The target is the bacterial small ribosomal subunit protein uS5.

Target sequence: MRRMIRKNTRIKDEFDSKLLDLARVSHTRAGGKKIRFRAVMVIGNKKGKVGVASASGLDVAAAIGKATRLAKKKAIEVPTINETIPHEVFAKFSSAKVLLKPQKKGRGLVAGGTVRVICSLAGIKNISSKVLGTTRNKLNNAMAVIKALKQLKTRN

Starting antibody Fv, with heavy chain (HC) and light chain (LC) each numbered sequentially: VH: DVQLVESGGGLVQPGGSRKLSCSASGFYIIIRRMHWVRQAPEKGLEWVAYIDQGDNEKYYADTVKGRFTISRDDPKNTLFLQMTSLRSEDTAMYYCVREYMELFDEDGNFWGQGTTLTVSS VL: DIVMTQATSSVPVTPGESVSISCRSSKSVVSSTGENKLYWFLQRPGQSPQLLIYRASNRASGVPDRFSGSGSGTAFTLTISRLEAEDVGVYYCMQNLYVSLTFGAGTKLELK

Backbone model:
């Protein structure tokens, strides 16, 4: 019989999460407005794995829980070298545009907002960015960052 | 402002049951690891249980496994500790604790003021 | 299970002196990212514990610079320079690498 395991002696799962955006959303339907919540979550293990997802729910906790589960499922592996990305990458998602540039050890995260959150949770310690679009949509900016990180290739 | 307020302690007979509550404000408990930590009179700190962020994974100290259940009501932003088969050794101050998030939380851990459970005939 | 050992249970102190408190773990508390998951708390009489040091050597927000942490792997030290009367209380180390969080038994600082 397989023993039911409480895993008190194993190392914790090192995933952390951050609520990037939370919005109340109304939908106009026959019979009036319906209120829902939309959450954007970022999750990461600080060792190259990071995910972003959006989800809606009837309450804040439902939206957050669903977005967290989706972000874990969608998580990507980001190659790093010397605590930075291997090369410069650019990506566009809807009207969001982002340029990511490797930086020398010690320069830190020269990035703001959405880029900083995603790179921190991915474990990227040295990077700079330029947000080239004018949108303030946090999900679109996050998806542009994820799309850029997906383009990274290791040498050889 | 972050605040954690425990309630539900008091006097209970051995073998009895009690449910502790922790009302949280200033953040959503579903996105944080939340713990119960206890301290018997004039003794040190003992971790009791935690519930993981985003999902319902739950972990218990061996001393309470099978008797205590941690849970949360996410819409009410409230953490619970359901205790059964209480023993005199369970007499303690019970603290609700939000685990420190190392990347983004500059204010450190947050501990409630605690609620006292006394298991005595 | 991982055991956290604070060998000294009580230290009489005088304001102005420096004091060090030791903590040992029965297993390494180093994470896969190379970080020491070792934390120091102070519990003043009648109060909840407060975080002093995270990841072995980093002061939590609002903690005076007279508190410093050092060590790695399995051996750690909290040092208080120029001790003040308000620093009395019980100091706990804690590891947060393993699922089962464990505290040391505490080291009490008392005025002479």
């Amino acid at each position: 019989m397989r023993r039911m395991i409480r895993k008190n002696t194993r190392i914790k799962d090192e995933f952390d999460s951050k609520l990037l955006d939370l919005a109340r959303v109304s939908h106009t339907r026959a019979g009036g407005k319906k209120i829902r919540f939309r959450a954007v979550m970022v999750i990461g293990n600080k060792k190259g794995k990071v995910g972003v997802a959006s989800a809606s729910g009837l309450d804040v906790a439902a939206a957050i829980g669903k977005a967290t589960r989706l972000a874990k499922k969608k998580a990507i592996e980001v190659p790093t070298i010397n605590e930075t990305i291997p090369h410069e990458v650019f990506a566009k998602f809807s009207s969001a545009k982002v340029l990511l540039k490797p930086q020398k050890k010690g320069r830190g995260l020269v990035a703001g907002g959405t880029v900083r959150v995603i790179c921190s949770l991915a474990g990227i310690k040295n990077i700079s960015s330029k947000v080239l679009g004018t949108t303030r949509n946090k999900l679109n900016n996050a998806m542009a960052v994820i799309k850029a990180l997906k383009q990274l290739k290791t040498r050889n | 402002d972050v605040q954690l307020v425990e309630s539900g302690g008091g006097l209970v007979q051995p073998g009895g049951s009690r449910k502790l509550s922790c009302s949280a404000s200033g953040f959503y408990i579903i996105i944080r690891r939340m713990h119960w930590v206890r301290q018997a009179p004039e003794k040190g700190l003992e971790w009791v249980a935690y519930i993981d962020q985003g999902d319902n994974e739950k972990y218990y100290a061996d001393t309470v496994k099978g008797r205590f259940t941690i849970s949360r009501d996410d819409p009410k932003n409230t953490l619970f500790l359901q205790m059964t088969s209480l023993r005199s050794e369970d007499t303690a101050m019970y603290y609700c604790v939000r685990e420190y998030m190392e990347l983004f939380d500059e204010d450190g851990n947050f501990w409630g003021q605690g609620t006292t459970l006394t298991v005595s005939s | 299970d991982i055991v956290m050992t604070q060998a000294t249970s009580s230290v009489p102190v005088t304001p102005g002196e420096s004091v060090s408190i030791s903590c040992r773990s029965s297993k390494s508390v180093v994470s896969s990212t190379g970080e020491n998951k070792l934390y120091w708390f102070l519990q003043r009489p009648g109060q909840s514990p407060q975080l002093l040091i995270y990841r072995a050597s980093n002061r939590a927000s609002g903690v005076p610079d007279r508190f410093s942490g050092s060590g790695s792997g399995t051996a750690f030290t909290l040092t208080i320079s120029r001790l003040e009367a308000e620093d009395v209380g019980v100091y706990y180390c804690m590891q947060n690498l393993y699922v089962s969080l464990t505290f040391g038994a505490g080291t009490k600082l008392e005025l002479k």

All structures and binding outcomes here are predictions, with no affinity measurements behind them.

## Variant 1: LC 99

What does LC V99A do in CDR-L3? It brings a large predicted loss. Valine packs against target K7, N8 and R10, whereas alanine keeps only the N8 packing and a backbone hydrogen bond to R10. Side-chain bulk appears to help hold this target loop.

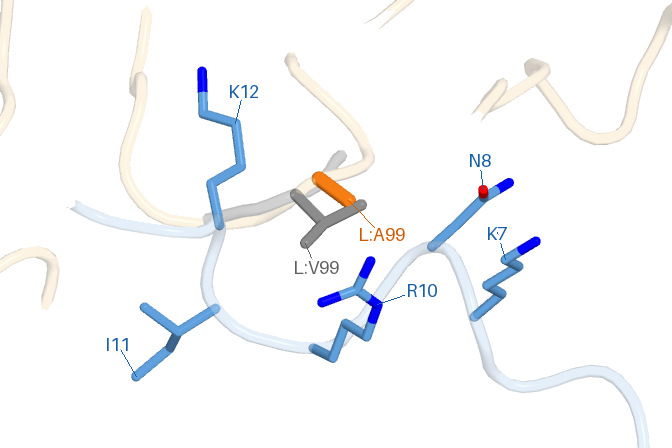
LC V99A beside target K7, N8 and R10, with the old side chain gray, the new one orange and target residues blue. Each close-up shows one of several predicted models, with close polar atoms joined by dashes; a bond that most other predictions lack is treated as absent in the text.

## Variant 2: HC 30

Can CDR-H1 take HC I30T? The variant scores far below the incumbent. Both residues touch target I64, so the contacts explain little, though a smaller, polar side chain may suit this hydrophobic helix surface poorly.

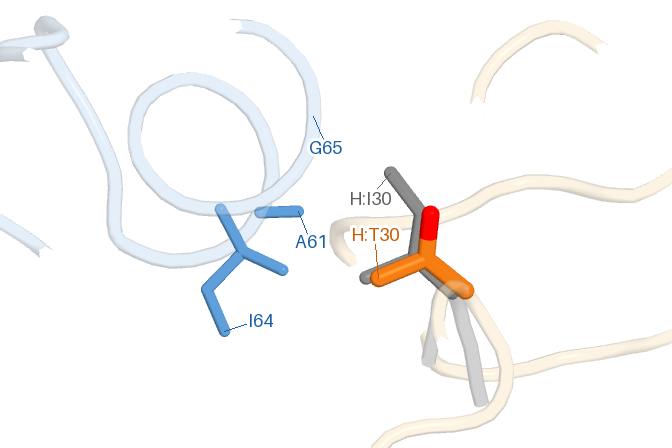
HC I30T near target A61, I64 and G65.

## Variant 3: HC 103 and LC 101

How do HC L103G and LC L101I fare together? They underperform badly in silico, and no reliable binding pose emerges. HC L103 in CDR-H3 lies against target K46, S120 and L121, while LC L101 only grazes target K12. Removing the HC side chain is the likelier cause, but neither substitution is tested alone.

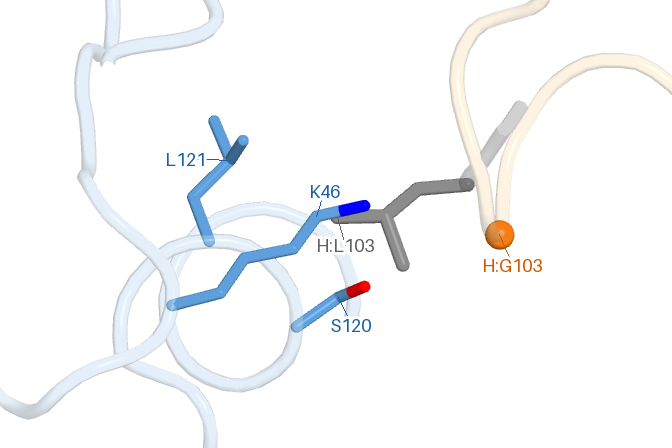
HC L103G with target K46, S120 and L121.

## Variant 4: HC 28

What follows from HC Y28D? The calculation strongly disfavors it. This CDR-H1 tyrosine covers target L19, L22, V60 and I64, and aspartate makes no lasting contact. A short, charged side chain is probably a poor substitute for a ring on that hydrophobic patch.

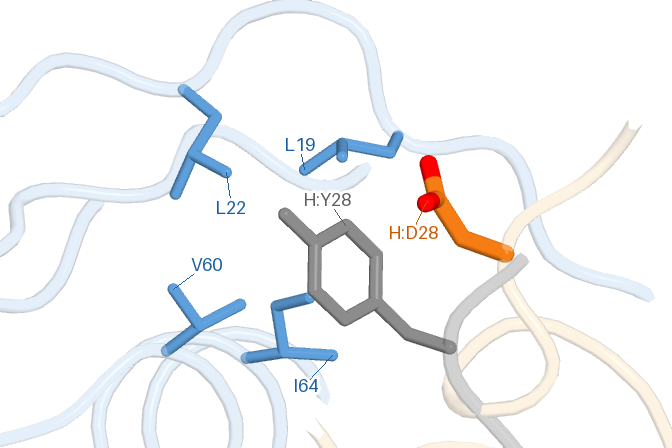
HC Y28D facing target L19, L22, V60 and I64.

## Variant 5: HC 33, LC 97 and LC 100

What about HC R33Y with LC L97M and S100Y? The predicted loss is large. In CDR-H1, tyrosine preserves arginine's hydrogen bonds to the target D13 and F15 backbone, but cannot form its salt bridge with D16. LC M97 loses packing on target I11, and LC Y100 touches target K7 and N8 but gives up a backbone bond to N8. Any of these could contribute.

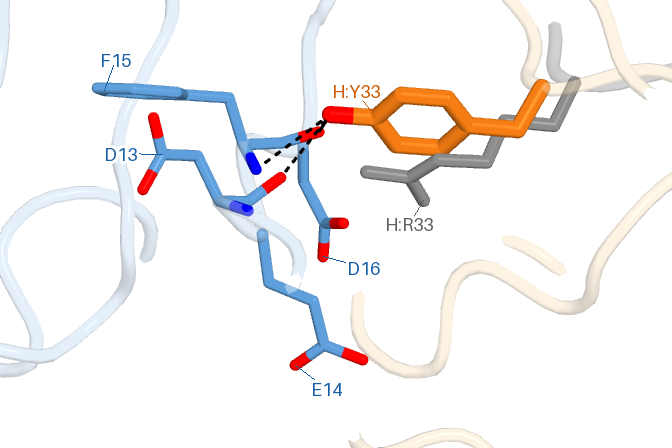
HC R33Y near target D13, F15 and D16.

## Variant 6: HC 33, HC 54 and LC 33

How does the design respond to HC R33V and G54S plus LC T33W? It scores far below the incumbent, and its pose shifts. HC V33 loses all of arginine's polar contacts, and HC S54 finds no steady partner. LC W33 in CDR-L1 trades target K47 for K46, G123 and K125, which evidently does not rescue the combination.

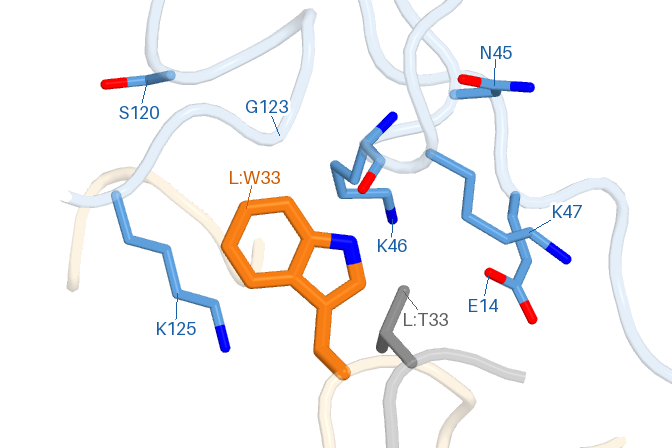
LC T33W among target K46, K47, G123 and K125.

## Variant 7: HC 33, 59 and 103

Where do HC R33K, Y59L and L103D leave the design? They are heavily disfavored by the calculation. Lysine retains the links to target F15 and D16 but loses the D13 backbone bond. HC L59 packs on target K7 and N8, while HC D103 exchanges hydrophobic packing for polar bonds to target K46 and S120. A new salt bridge does not guarantee a better design.

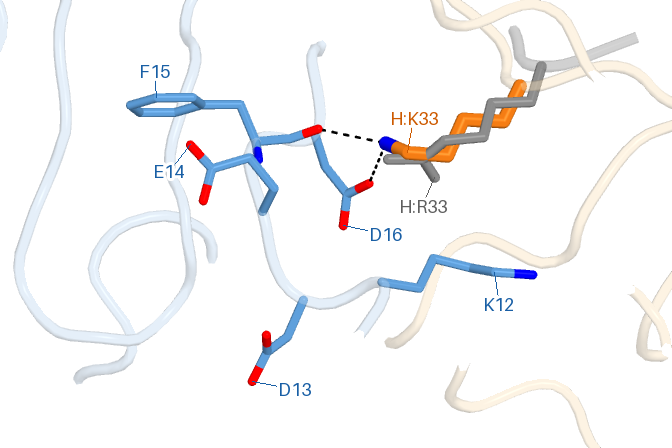
HC R33K near target K12, D13, F15 and D16.

## Variant 8: HC 33 and LC 33

What happens when HC R33Y accompanies LC T33S? The pair underperforms in silico. Serine still touches target K47, and tyrosine adds packing on target E14, but the salt bridge to target D16 disappears again. The missing positive charge is a plausible cause, though it is not isolated.

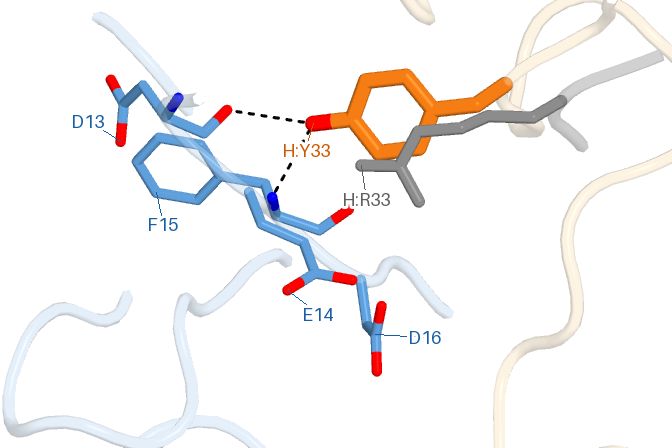
HC R33Y beside target D13, E14, F15 and D16.

## Variant 9: HC 30, LC 97 and LC 98

How does HC I30T combine with LC L97G and Y98R? The result is a steep predicted loss, without a dependable pose. HC I30T is already costly alone. The LC substitutions also replace side chains that pack on target I11 and add positive charge beside a basic loop, possibly compounding the damage.

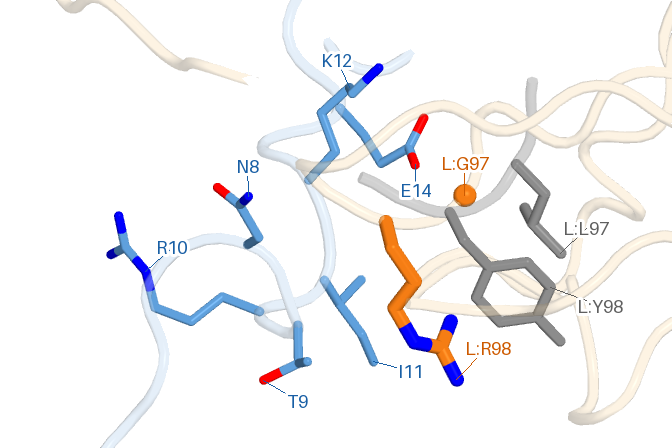
LC L97G and Y98R near target R10, I11 and K12.

## Variant 10: HC 55

Does HC D55E matter in CDR-H2? It outperforms the starting design in silico and becomes the incumbent. Aspartate pairs with target K72, yet glutamate has no steady partner. Elsewhere, HC E57 gains a salt bridge to target R10 and HC W47 packs on target N8, while some hydrogen bonds vanish. The benefit may be indirect, since the local contacts do not explain it.

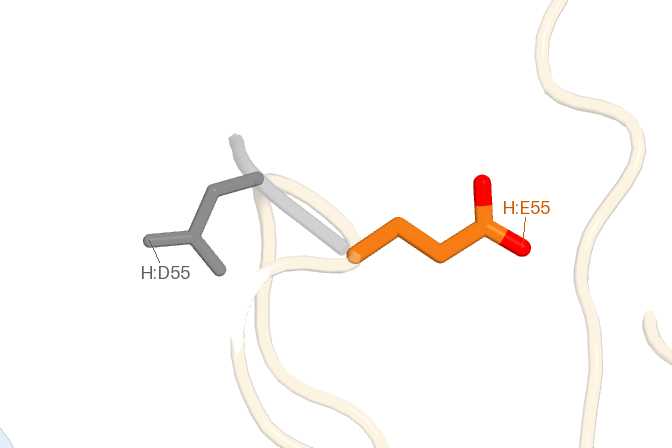
HC D55E, with the old binder laid onto the new pose and no target residue close enough to draw.

## Variant 11: HC 103 and LC 96

What changes with HC L103I and LC N96D? The variant scores about level with the incumbent, which stays. Isoleucine reproduces leucine's packing on target K46, S120 and L121. LC D96 keeps its backbone bond to target K12 but loses the side-chain one. Both substitutions seem tolerated, at least together.

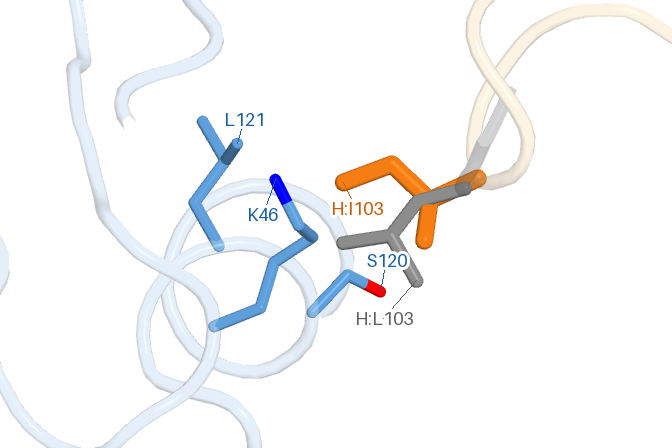
HC L103I against target K46, S120 and L121.

## Variant 12: HC 59, HC 103 and LC 100

How do HC Y59E and L103H fare with LC S100L? The calculation disfavors them. HC Y59 in CDR-H2 packs along target R6, K7 and R10 and hydrogen-bonds to R10, whereas glutamate offers only an R10 salt bridge. HC H103 merely brushes target K46. Lost packing may outweigh the new contact between LC L100 and target N8.

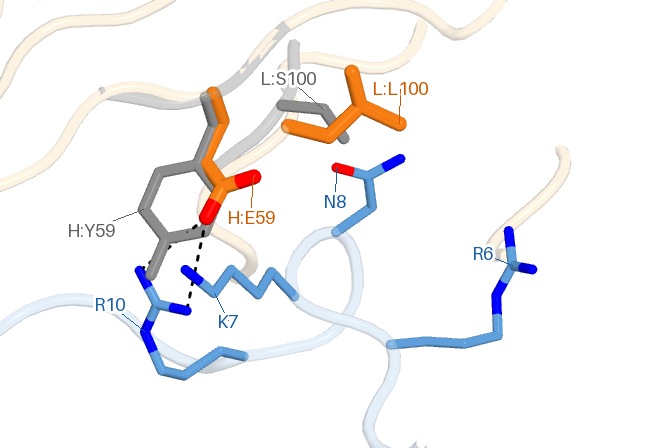
HC Y59E and LC S100L with target R6, K7, N8 and R10.

## Variant 13: HC 54 and 101

What is the effect of HC G54V with M101N? The pair yields a predicted gain and is carried forward. Valine packs on the target helix at T68 and R69, where glycine has no steady contact, and neighboring HC E55 now forms a salt bridge with R69. HC N101 largely gives up methionine's contact with target D16. Valine is the more obvious contributor, but its share is untested.

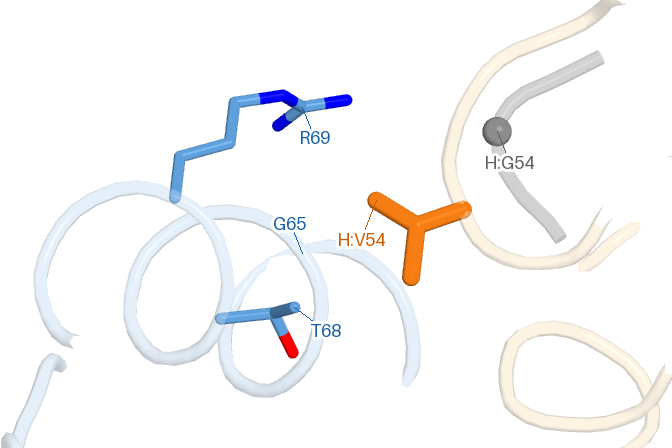
HC G54V beside target G65, T68 and R69.

## Variant 14: HC 30, HC 104 and LC 100

Can the design accommodate HC I30L and F104I with LC S100Y? This variant scores below the incumbent. HC L30 keeps the packing on target A61 and I64, and LC Y100 reaches target R10. However, HC I104 retains target K18 while losing L121, and HC E55 parts from target R69. Either loss could matter.

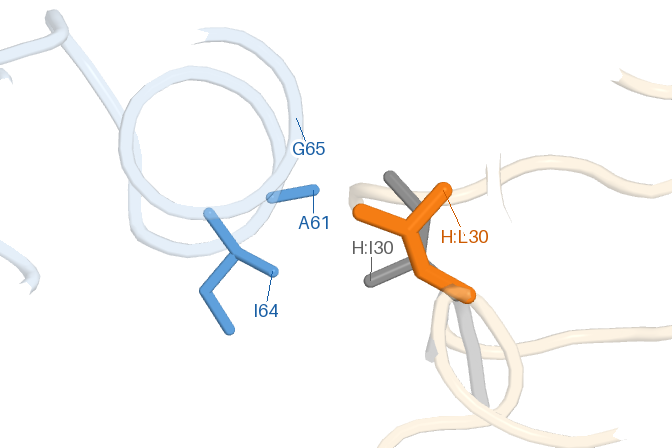
HC I30L near target A61, I64 and G65.

## Variant 15: HC 59 and LC 96

What comes of HC Y59D plus LC N96R? A predicted loss follows. Aspartate abandons tyrosine's contacts with target R6 and R10, and arginine replaces hydrogen bonds to target K12 with a nearby like charge. HC R33 also loses its hold on target D13, F15 and D16, suggesting a wider disturbance of the loop.

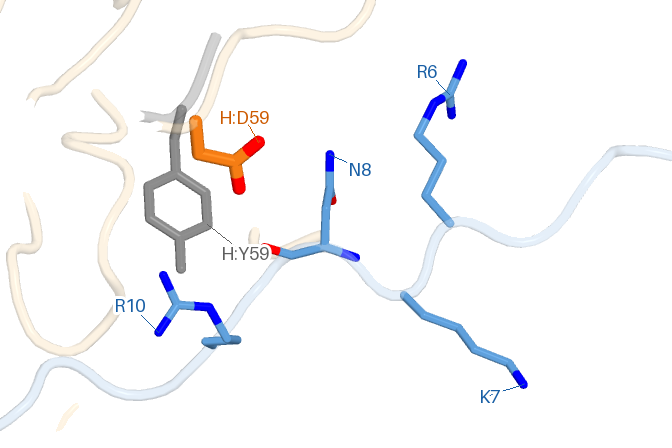
HC Y59D near target R6, K7, N8 and R10.

## Variant 16: HC 104

Is HC F104M an even exchange? It underperforms in silico. Phenylalanine packs against target K18 and L121, while methionine only skims target S17. The broad ring probably fills this site better than a flexible chain, consistent with the lost L121 contact in variant 14.

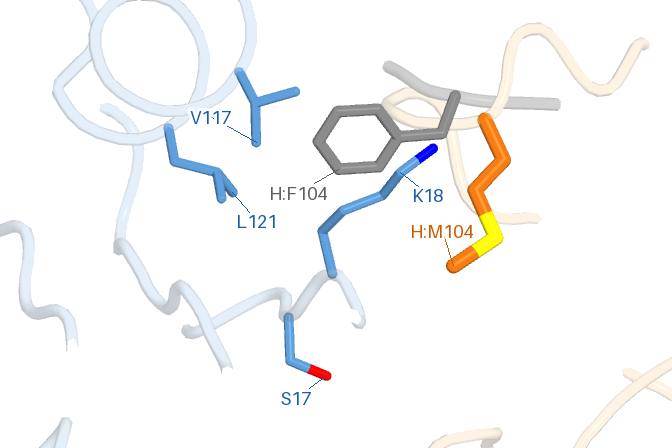
HC F104M with target S17, K18, V117 and L121.

## Variant 17: HC 102, HC 106 and LC 60

What do HC E102A and E106K do alongside LC A60F? The calculation favors them, making this the new incumbent. None of these CDR-H3 and CDR-L2 positions steadily contacts the target, before or after. HC R33 gains a salt bridge to target D13 and LC S32 a hydrogen bond to target E14, while LC N96 loses one to target K12. Altered charge or loop shape may be responsible, but the cause is unresolved.

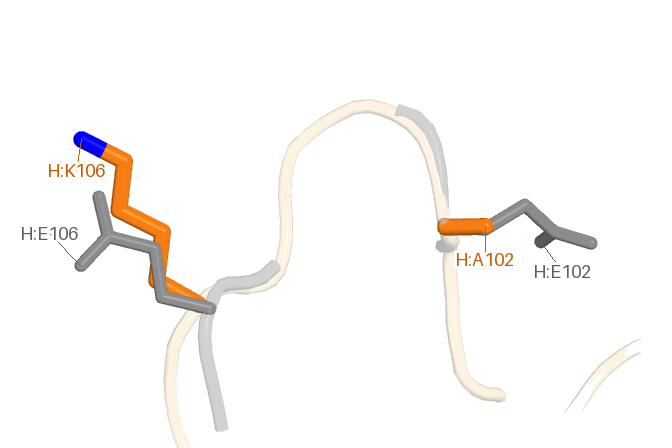
HC E102A and E106K, with no target residue close enough to draw.

## What the predictions favor

Variant 17 is the overall best, scoring far above the start with a confidently modelled interface. It carries HC G54V, D55E, M101N, E102A and E106K, plus LC A60F.

Its sequence: VH: DVQLVESGGGLVQPGGSRKLSCSASGFYIIIRRMHWVRQAPEKGLEWVAYIDQVENEKYYADTVKGRFTISRDDPKNTLFLQMTSLRSEDTAMYYCVREYNALFDKDGNFWGQGTTLTVSS VL: DIVMTQATSSVPVTPGESVSISCRSSKSVVSSTGENKLYWFLQRPGQSPQLLIYRASNRFSGVPDRFSGSGSGTAFTLTISRLEAEDVGVYYCMQNLYVSLTFGAGTKLELK

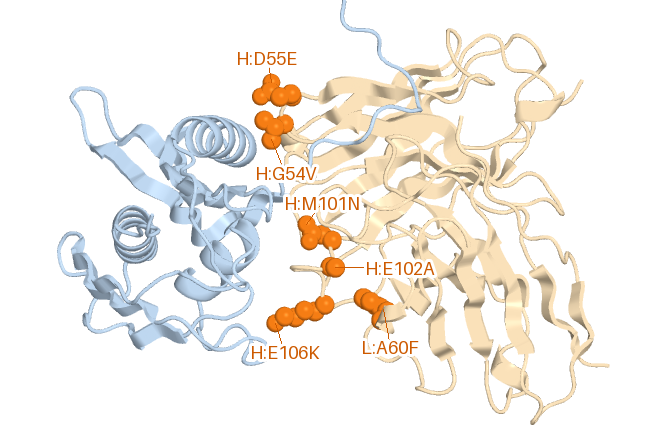
The whole final complex, with the target pale blue, the binder pale orange and side chains that differ from the start as orange spheres.

The clearest preferences, from single substitutions, are for substantial side chains that pack well. The predictions favor an aromatic ring at HC 28 over target L19, V60 and I64, isoleucine at HC 30 against I64, phenylalanine at HC 104 against K18 and L121, and valine at LC 99 along the N8–R10 stretch. Glutamate is also favored over aspartate at HC 55, and it ultimately pairs with target R69.

Combined substitutions support further preferences less firmly. These are arginine at HC 33 for target D13–D16, valine at HC 54 for T68 and R69, tyrosine at HC 59 for R6 and R10, and leucine or isoleucine at HC 103 for K46 and S120. LC L97 and Y98 supply packing on target I11.

The calculations argue against shrinking these packing residues, replacing HC R33, or placing positive charge beside target K12. Although the target is rich in lysine and arginine, every variant that trades an established packing side chain for an acidic one is disfavored.